# Reshaping a nanobody against ribonuclease VapC

The target is the bacterial ribonuclease VapC: MRLIDSNVLVYVHDRTSPKQAVARGIVAGVLRGAEPGCVAVQNLSELYAVITNARRVAHPLAPADAARVVRLYWQSSRLTKLMPTVGTFGRFLDLLASTRASGADTFDAFLAATALEHGVTEVYTENTTHLERFGLRAINPFVS

The starting binder is a nanobody, numbered sequentially along its chain: EVQLVESGGGLVQAGGSLRLSCVASGITISDHALAWYRQPPGNERDWVATIGFESTFYADSVKGRFTVSRDNAKNTLYLQMNSLEPEDTATYYCWDIFTRIWGQGTLVTVSS

This is the structural model for those sequences.
């Protein structure tokens, strides 16, 4: 089972991106039950933040509409949602210490800690180098 | 190019029924989540219903009266509207959640 990173989810909802079709294929495949897949709740909160932000997307959604979009993912029985556990923050701190990550990179470390606590080791992402740093096998679906 | 084309609007008496259609091109609707919205005269566009991959959702004001469905073979989204009330008078739009493309709208007028 592979984690779907926030940037893949964002491309699903970005009609101006040439990456939309690939991202949509991955996400729709999971949502219709054709293959297993997961997201962290962190990915869903970041999706909301990005799709409501005019500086991040060409066609931002109003908050109520964005919440309905994110709720589709949250309510899907076919997309597994990964919650941080009691041990996730400890693993996160261990990752920070071993990699010496700082600043904005810490959000990728927390994502990796969440995934690893649930036994999820693979991720669809454009951010391959940063997530591999934290022990995930990163798969960039946008390169051929 | 993605296009959504609504039809089936018109004038109907209170208590009556209508079925709206939204024909899609440029997408395969079985791979999308879609929604109906409505805009009453002089008001904001309000959410009506959403059809996802495995479930449907409705605004409280239409629950039990409206049903969203799709026919994948015809690439068409439907809204069955029963027990219509004058407050349901609006232009109805279909919307593809992924592409964010709106249809042109179809006017429904419910007379008392």
């Amino acid at each position: 089972m592979r984690l779907i990173d926030s940037n893949v989810l964002v491309y699903v909802h970005d009609r101006t991106s040439p990456k939309q079709a690939v991202a949509r294929g991955i996400v729709a495949g999971v949502l219709r039950g054709a293959e297993p897949g997961c997201v962290a709740v962190q990915n869903l909160s970041e999706l909301y933040a990005v799709i409501t932000n005019a500086r991040r997307v060409a066609h931002p959604l109003a908050p109520a509409d964005a919440a309905r979009v994110v709720r589709l993912y949250w309510q899907s029985s076919r997309l597994t949602k990964l919650m941080p556990t009691v041990g996730t923050f400890g693993r996160f701190l261990d990752l920070l210490a071993s990699t010496r990550a700082s600043g904005a990179d810490t959000f990728d470390a927390f994502l990796a800690a969440t995934a690893l606590e649930h036994g999820v080791t693979e991720v669809y992402t454009e951010n391959t180098t940063h997530l591999e740093r934290f022990g995930l096998r990163a798969i960039n679906p946008f390169v051929s | 190019e993605v296009q959504l084309v609504e039809s089936g609007g018109g004038l109907v008496q209170a208590g009556g029924s209508l079925r709206l259609s939204c024909v899609a091109s440029g997408i395969t609707i079985s791979d999308h989540a879609l929604a109906w919205y409505r805009q009453p005269p002089g008001n904001e566009r309000d959410w009506v219903a959403t059809i996802g991959f495995e479930s449907t959702f409705y605004a409280d004001s239409v629950k039990g009266r409206f049903t969203v469905s799709r026919d994948n073979a015809k690439n068409t989204l439907y809204l069955q509207m029963n027990s219509l009330e004058p407050e349901d008078t609006a232009t109805y739009y279909c919307w593809d959640i992924f592409t964010r493309i709106w249809g042109q709208g179809t006017l429904v007028t419910v007379s008392s």

Every structure here is computed, and every effect on binding comes from a calculation on the modelled interface rather than an experiment.

## Round 1: D31W and E54R

Does the D31W/E54R variant show enhanced affinity over the starting design?

Prediction: No, greatly diminished. At the start, the binder's Asp31 (CDR1) forms a salt bridge with target Arg32, and its Glu54 (CDR2) hydrogen-bonds to target Ser76 and Ser77. The variant cannot be placed reliably. Removing two negative charges and adding a positive one plausibly suits this arginine-rich surface poorly.

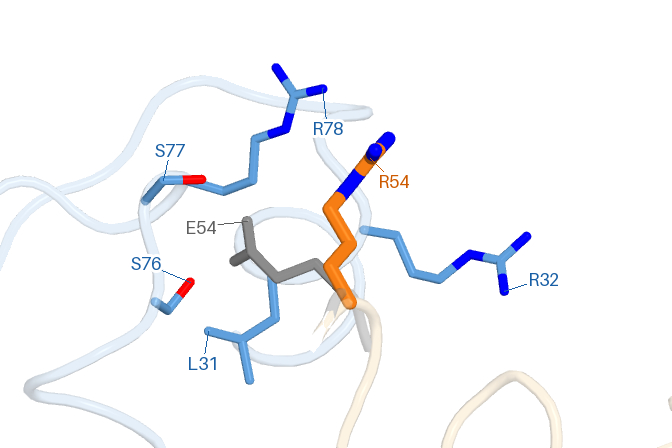
E54R, with the old side chain gray, the new one orange, and target residues including Ser76, Ser77 and Arg78 blue. Each close-up shows one of several predicted models, with close polar atoms joined by dashes; some don't hold up in repeat predictions, and the text doesn't count them.

## Round 2: A33R, F53M and F57L

Could A33R, F53M and F57L weaken the interaction with the target?

Prediction: Yes, they likely weaken it severely. In the current lead, still the starting design, Ala33 grazes target Leu72. In CDR2, Phe53 rests on target Ala28, Leu31 and Arg32, and Phe57 on Leu72 and Gln75. No dependable complex emerges, perhaps because two rings vanish while a long, charged side chain arrives beside a leucine.

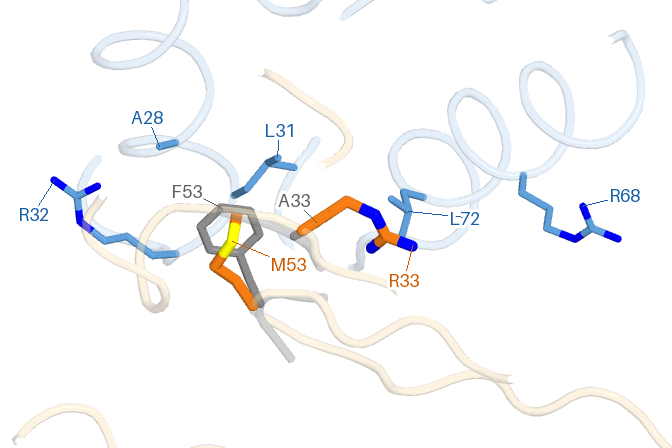
F53M and A33R, laid onto the earlier design's pose, near target Ala28, Leu31, Arg32 and Leu72.

## Round 3: D31E and F98K

Can the D31E/F98K variant out-bind the current lead?

Prediction: No, it falls far short. The binder's Phe98, in CDR3, lies against target Val12, His13 and Arg24. Lysine would trade that ring for a positive charge near an arginine, while Glu31 merely lengthens an acid. With the binding mode uncertain, Lys98 is only a suspect.

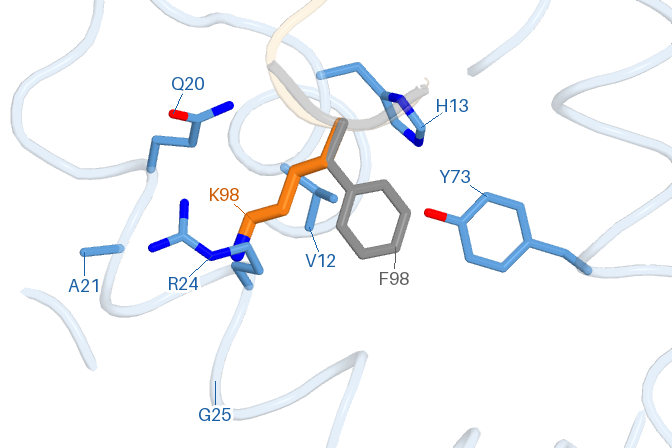
F98K, laid onto the earlier design's pose, near target Val12, His13 and Arg24.

## Round 4: H32Y and F57I

Will H32Y and F57I let the binder engage the target more strongly?

Prediction: No, much less strongly. The binder's Tyr32 keeps histidine's packing on target Arg24 and adds a hydrogen bond, and Ala33 settles onto target Leu72. Ile57, however, loses Leu72 and hardly reaches Gln75. The missing ring may outweigh those gains.

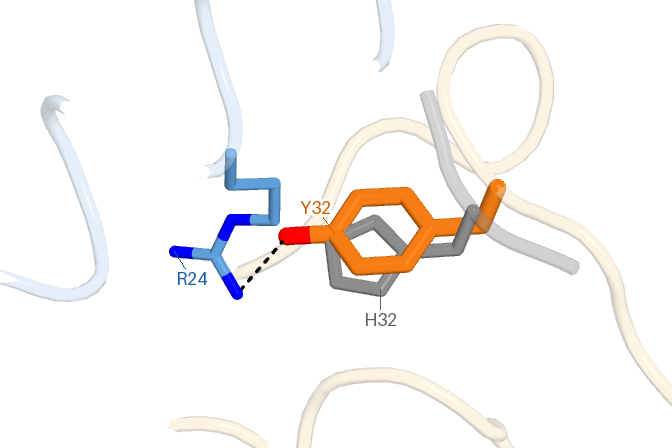
H32Y beside target Arg24.

## Round 5: F53I and R100K

Do F53I and R100K strengthen how the binder holds onto the target?

Prediction: No, binding gets weaker. Ile53 touches the same target residues as phenylalanine. In CDR3, Lys100 keeps arginine's hydrogen bond to the backbone of target His13 and its packing on Leu61, but loses His13 packing and the bonds to His59 and Arg15. The binder's Thr99 picks up target Arg15, while Ile97 leaves Leu72. Either swap could be responsible.

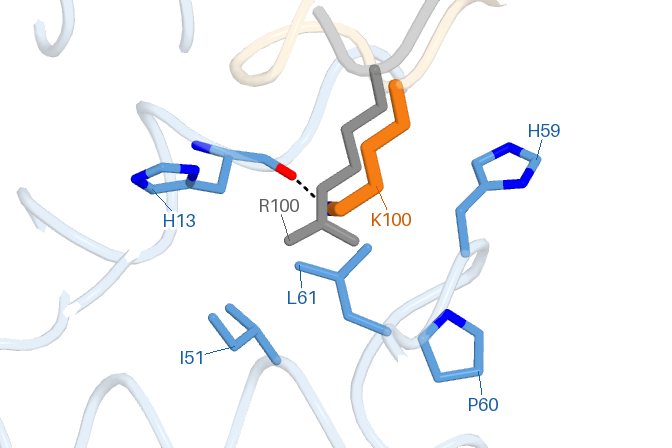
R100K near target His13, His59 and Leu61.

## Round 6: F53L and F98N

Does the F53L/F98N variant show enhanced affinity over the current lead?

Prediction: No, sharply diminished. The binder gives up one ring against target Ala28, Leu31 and Arg32, and another against Val12, His13 and Arg24. No trustworthy arrangement results. Leucine and the small, polar asparagine probably cover too little of these patches.

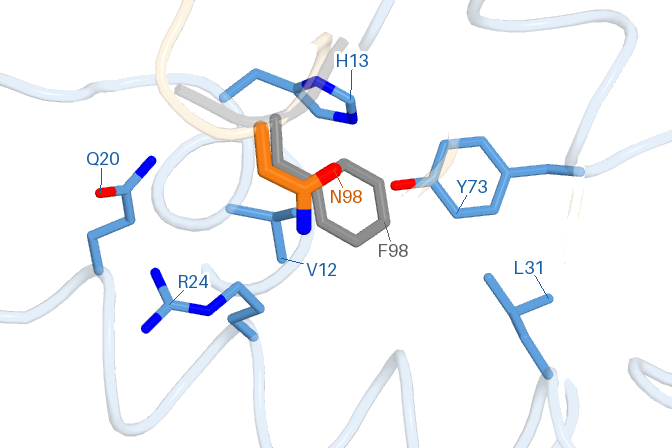
F98N, laid onto the earlier design's pose, near target Val12, His13 and Arg24.

## Round 7: I97M, R100K and I101W

Could I97M, R100K and I101W weaken the interaction with the target?

Prediction: Unlikely; they should strengthen it. Where Ile97 touches target Val69 and Leu72, the longer Met97 reaches Arg68 and Val69, and its backbone bonds to His13. The binder's Ala33 now covers Leu72. Trp101 offers target Arg15 a broad ring, a good partner for arginine's flat, charged end. Lys100 here retains all of arginine's contacts, so its losses in round 5 seem to depend on context. All three swaps are carried forward.

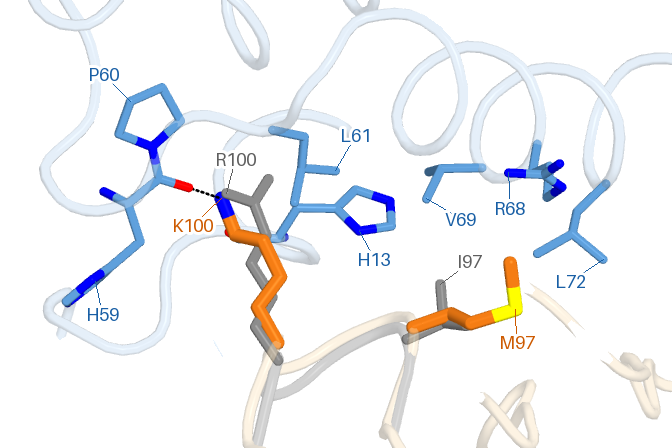
R100K and I97M near target His13, His59, Leu61, Arg68 and Val69.

## Round 8: S30D and K100Y

Can the S30D/K100Y variant out-bind the current lead?

Prediction: Yes, it can. Tyr100 gives up lysine's hydrogen bonds to the backbone of target His13 and His59, but still packs on His13 and Leu61 and keeps its own backbone bond to Arg15. Asp30, like serine, only brushes target Arg32, while the binder's Asp31 gains a second salt bridge, to Arg24. A more negative binder, a ring against Leu61, or both may help. Both swaps join the current lead.

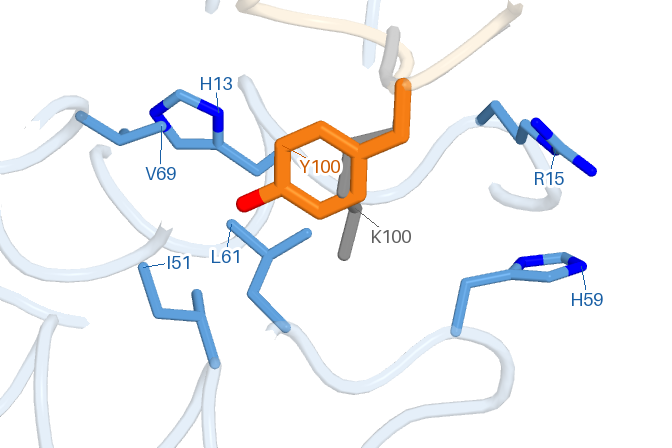
K100Y near target His13, Arg15, His59 and Leu61.

## Round 9: A33L and F53S

Will A33L and F53S let the binder engage the target more strongly?

Prediction: No, far less strongly. The binder's Ala33 already meets target Leu72, so leucine may crowd it, and serine could hardly replace Phe53 across target Ala28, Leu31 and Arg32. Both explanations are tentative, since the modelled complex is unreliable.

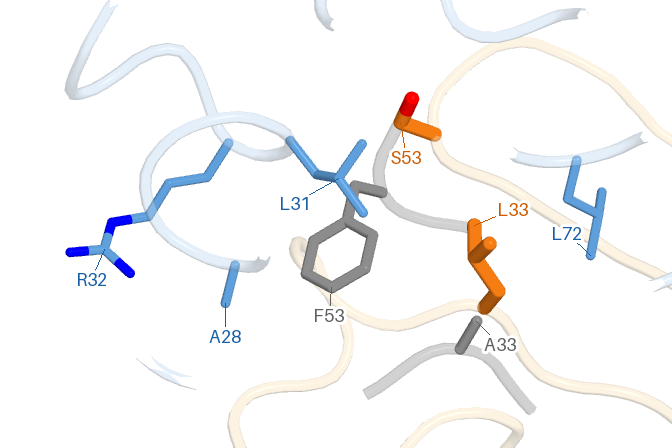
F53S and A33L near target Ala28, Leu31, Arg32 and Leu72.

## Round 10: D31E, H32W and W101E

Do D31E, H32W and W101E strengthen how the binder holds onto the target?

Prediction: No, binding gets weaker. Glu31 keeps the salt bridge to target Arg32 but loses Arg24 and Ala28, and Trp32 packs on Arg24 as histidine does. Glu101 gains a salt bridge to target Arg15, yet the binder's Tyr100 loses its bond there and Phe98 slips off Arg24. One new charge pair apparently cannot offset these losses.

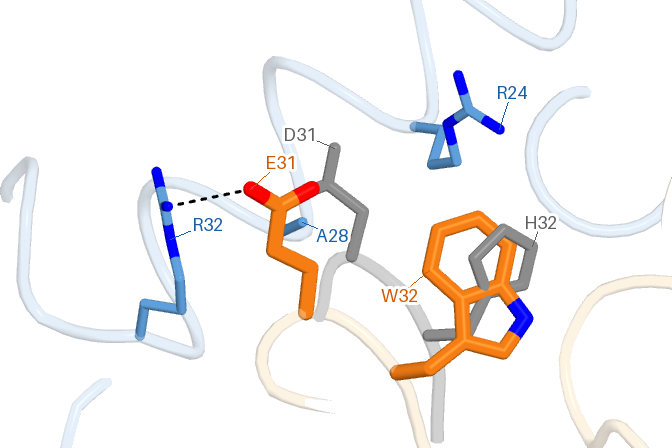
D31E and H32W near target Arg24, Ala28 and Arg32.

## Round 11: F57L and F98Q

Does the F57L/F98Q variant show enhanced affinity over the current lead?

Prediction: No, greatly diminished. Leu57 only skims target Gln75, where phenylalanine packs. Gln98 keeps target Val12 and His13 but loses Arg24. Each smaller side chain gives up a contact, suggesting that ring surface matters at one or both positions.

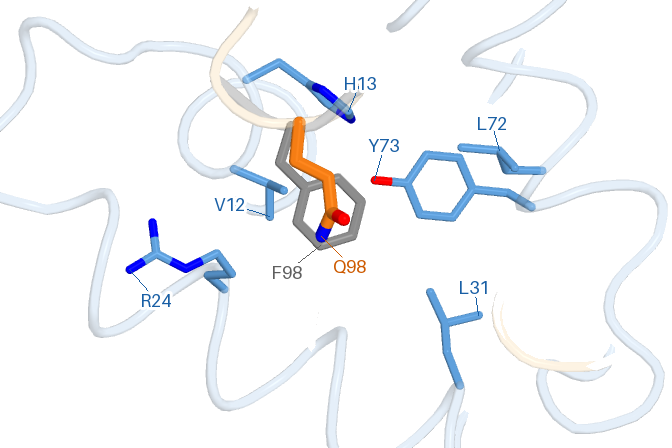
F98Q near target Val12, His13 and Arg24.

## Round 12: M97I and W101I

Could M97I and W101I weaken the interaction with the target?

Prediction: Yes, they likely weaken it. Ile97 keeps target Val69 and the backbone bond to His13 but misses Arg68, while Ile101 still touches Arg15. The binder's Asp31 also loses its bridge to target Arg24. Because these swaps undo part of round 7, they suggest that Met97, Trp101 or both contribute.

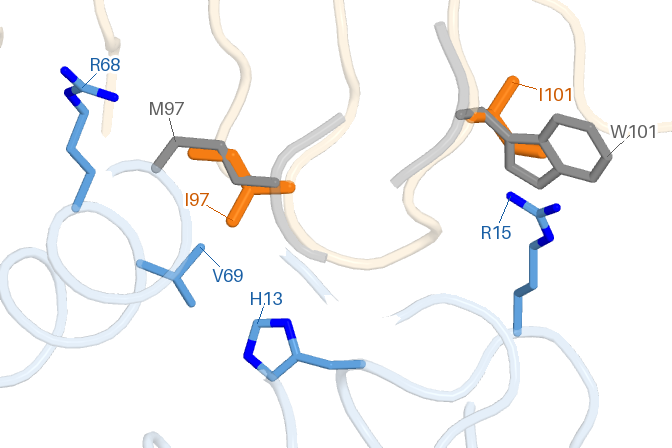
M97I and W101I near target His13, Arg15, Arg68 and Val69.

## Round 13: D31E, G52F and F98W

Can the D31E/G52F/F98W variant out-bind the current lead?

Prediction: No, it falls far short. Unlike glycine, Phe52 packs on target Leu31, Leu72 and Tyr73. Trp98 leaves target His13, spreads to Val27, Ala28 and Leu31, and hydrogen-bonds to Tyr73. Meanwhile, Glu31 makes neither of aspartate's salt bridges, and the binder's Glu54 trades hydrogen bonds to target Ser76 and the Ser77 backbone for a bridge to Arg78. The extra bulk may displace polar contacts worth more than the new packing.

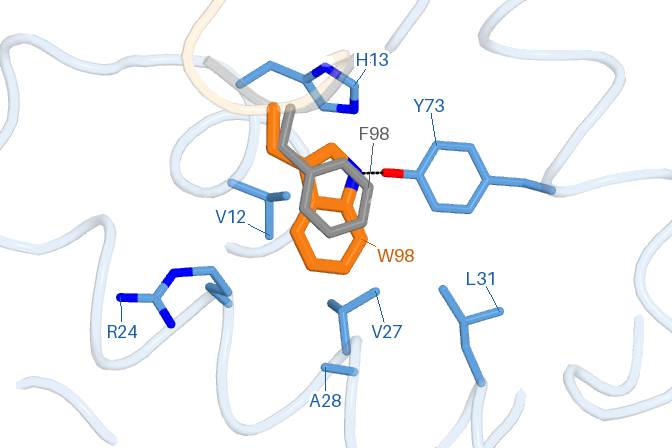
F98W near target Val12, Arg24, Val27, Leu31 and Tyr73.

## Round 14: F53Y, T99A and Y100I

Will F53Y, T99A and Y100I let the binder engage the target more strongly?

Prediction: No, much less strongly. Tyr53 loses target Ala28, and Ala99 scarcely reaches Arg15, where threonine packs. Ile100 keeps tyrosine's partners, though with a smaller side chain. The binder's Asp31 loses target Ala28 and its Arg24 bridge. Several small losses may be adding up.

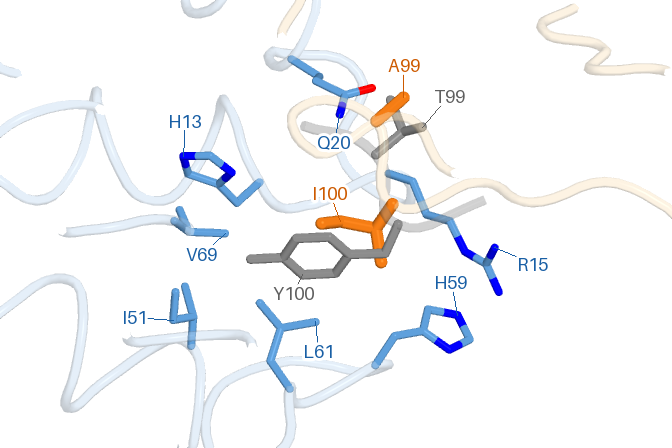
Y100I and T99A near target His13, Arg15, Gln20 and Leu61.

## Round 15: D31N and M97F

Do D31N and M97F strengthen how the binder holds onto the target?

Prediction: No, binding gets much weaker. Neutral Asn31 replaces salt bridges to target Arg24 and Arg32 with a hydrogen bond to Arg32 alone. Phe97 keeps methionine's partners, although neighboring CDR3 hydrogen bonds shift. The lost charge is the likelier cause, but it is not isolated.

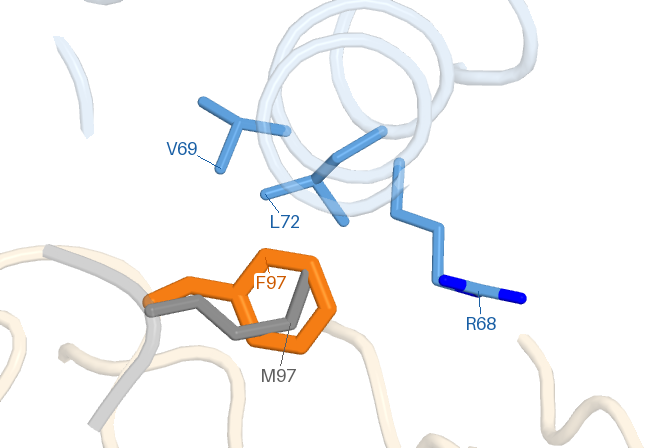
M97F near target Arg68, Val69 and Leu72.

## Round 16: F53Y, E54Q and W101Q

Does the F53Y/E54Q/W101Q variant show enhanced affinity over the current lead?

Prediction: No, diminished. Tyr53 preserves phenylalanine's contacts this time. Gln54 leaves target Ser76 and Ser77 for Arg78 and the Arg32 backbone, and Gln101 hardly meets Arg15. The binder's Asp30 gains a bridge to target Arg32, but Asp31 loses its bridge to Arg24. The new interactions seem not to repay the old ones.

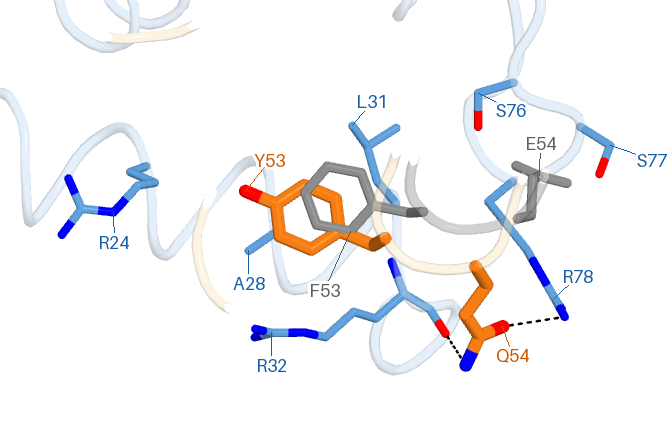
E54Q and F53Y near target Ala28, Arg32, Ser76, Ser77 and Arg78.

## Round 17: D31S, G52Y and T99A

Could D31S, G52Y and T99A weaken the interaction with the target?

Prediction: Yes, they likely weaken it severely. Serine lacks the charge that pairs Asp31 with target Arg24 and Arg32, tyrosine adds bulk where Gly52 just grazes target Leu72, and alanine trims Thr99 beside target Arg15. With no credible placement for the variant, the causes cannot be separated.

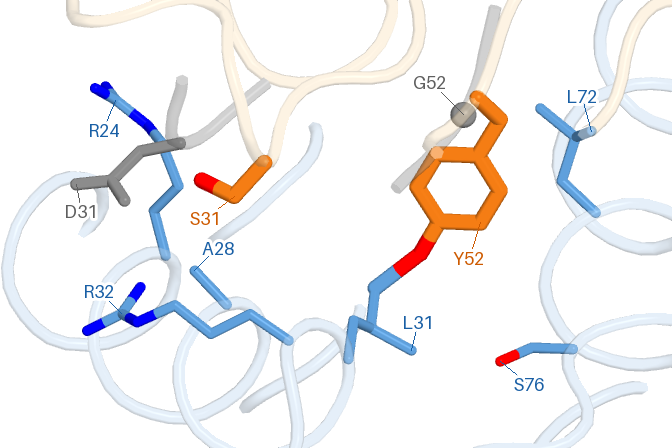
D31S and G52Y near target Arg24, Arg32 and Leu72.

## What this target wants from a binder

The best design comes from round 8 and differs from the start by S30D, I97M, R100Y and I101W. It has a confidently modelled interface and is predicted to bind far better than the starting nanobody.

Its sequence is: EVQLVESGGGLVQAGGSLRLSCVASGITIDDHALAWYRQPPGNERDWVATIGFESTFYADSVKGRFTVSRDNAKNTLYLQMNSLEPEDTATYYCWDMFTYWWGQGTLVTVSS

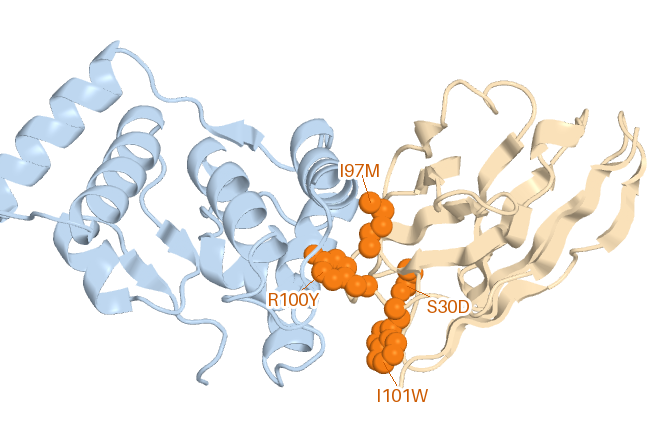
The final complex, with the target pale blue, the binder pale orange and the changed side chains as orange spheres.

Every round combines swaps, so single-position preferences remain inferences. In CDR1 and CDR2, the predictions favor acids: Asp31 between target Arg24 and Arg32, perhaps helped by Asp30, and Glu54 against target Ser76 and Ser77. They also favor phenylalanine at binder position 53 against target Ala28, Leu31 and Arg32, and at 57 against Gln75.

In CDR3, they favor flexible Met97 over target Arg68 and Val69, Phe98 against Val12, His13 and Arg24, Tyr100 against His13 and Leu61, and Thr99 and Trp101 beside Arg15. The binder's Tyr37, Trp47 and Trp95 support the interface at target Asp65, Arg68 and Leu61, respectively, but are never varied.

The predictions argue against lengthening or neutralizing the binder's Asp31, replacing its three contacting phenylalanines, or adding bulk at positions 33 and 52 beside target Leu72. An extra hydrogen bond or a larger ring does not appear to help when established contacts are lost along the way.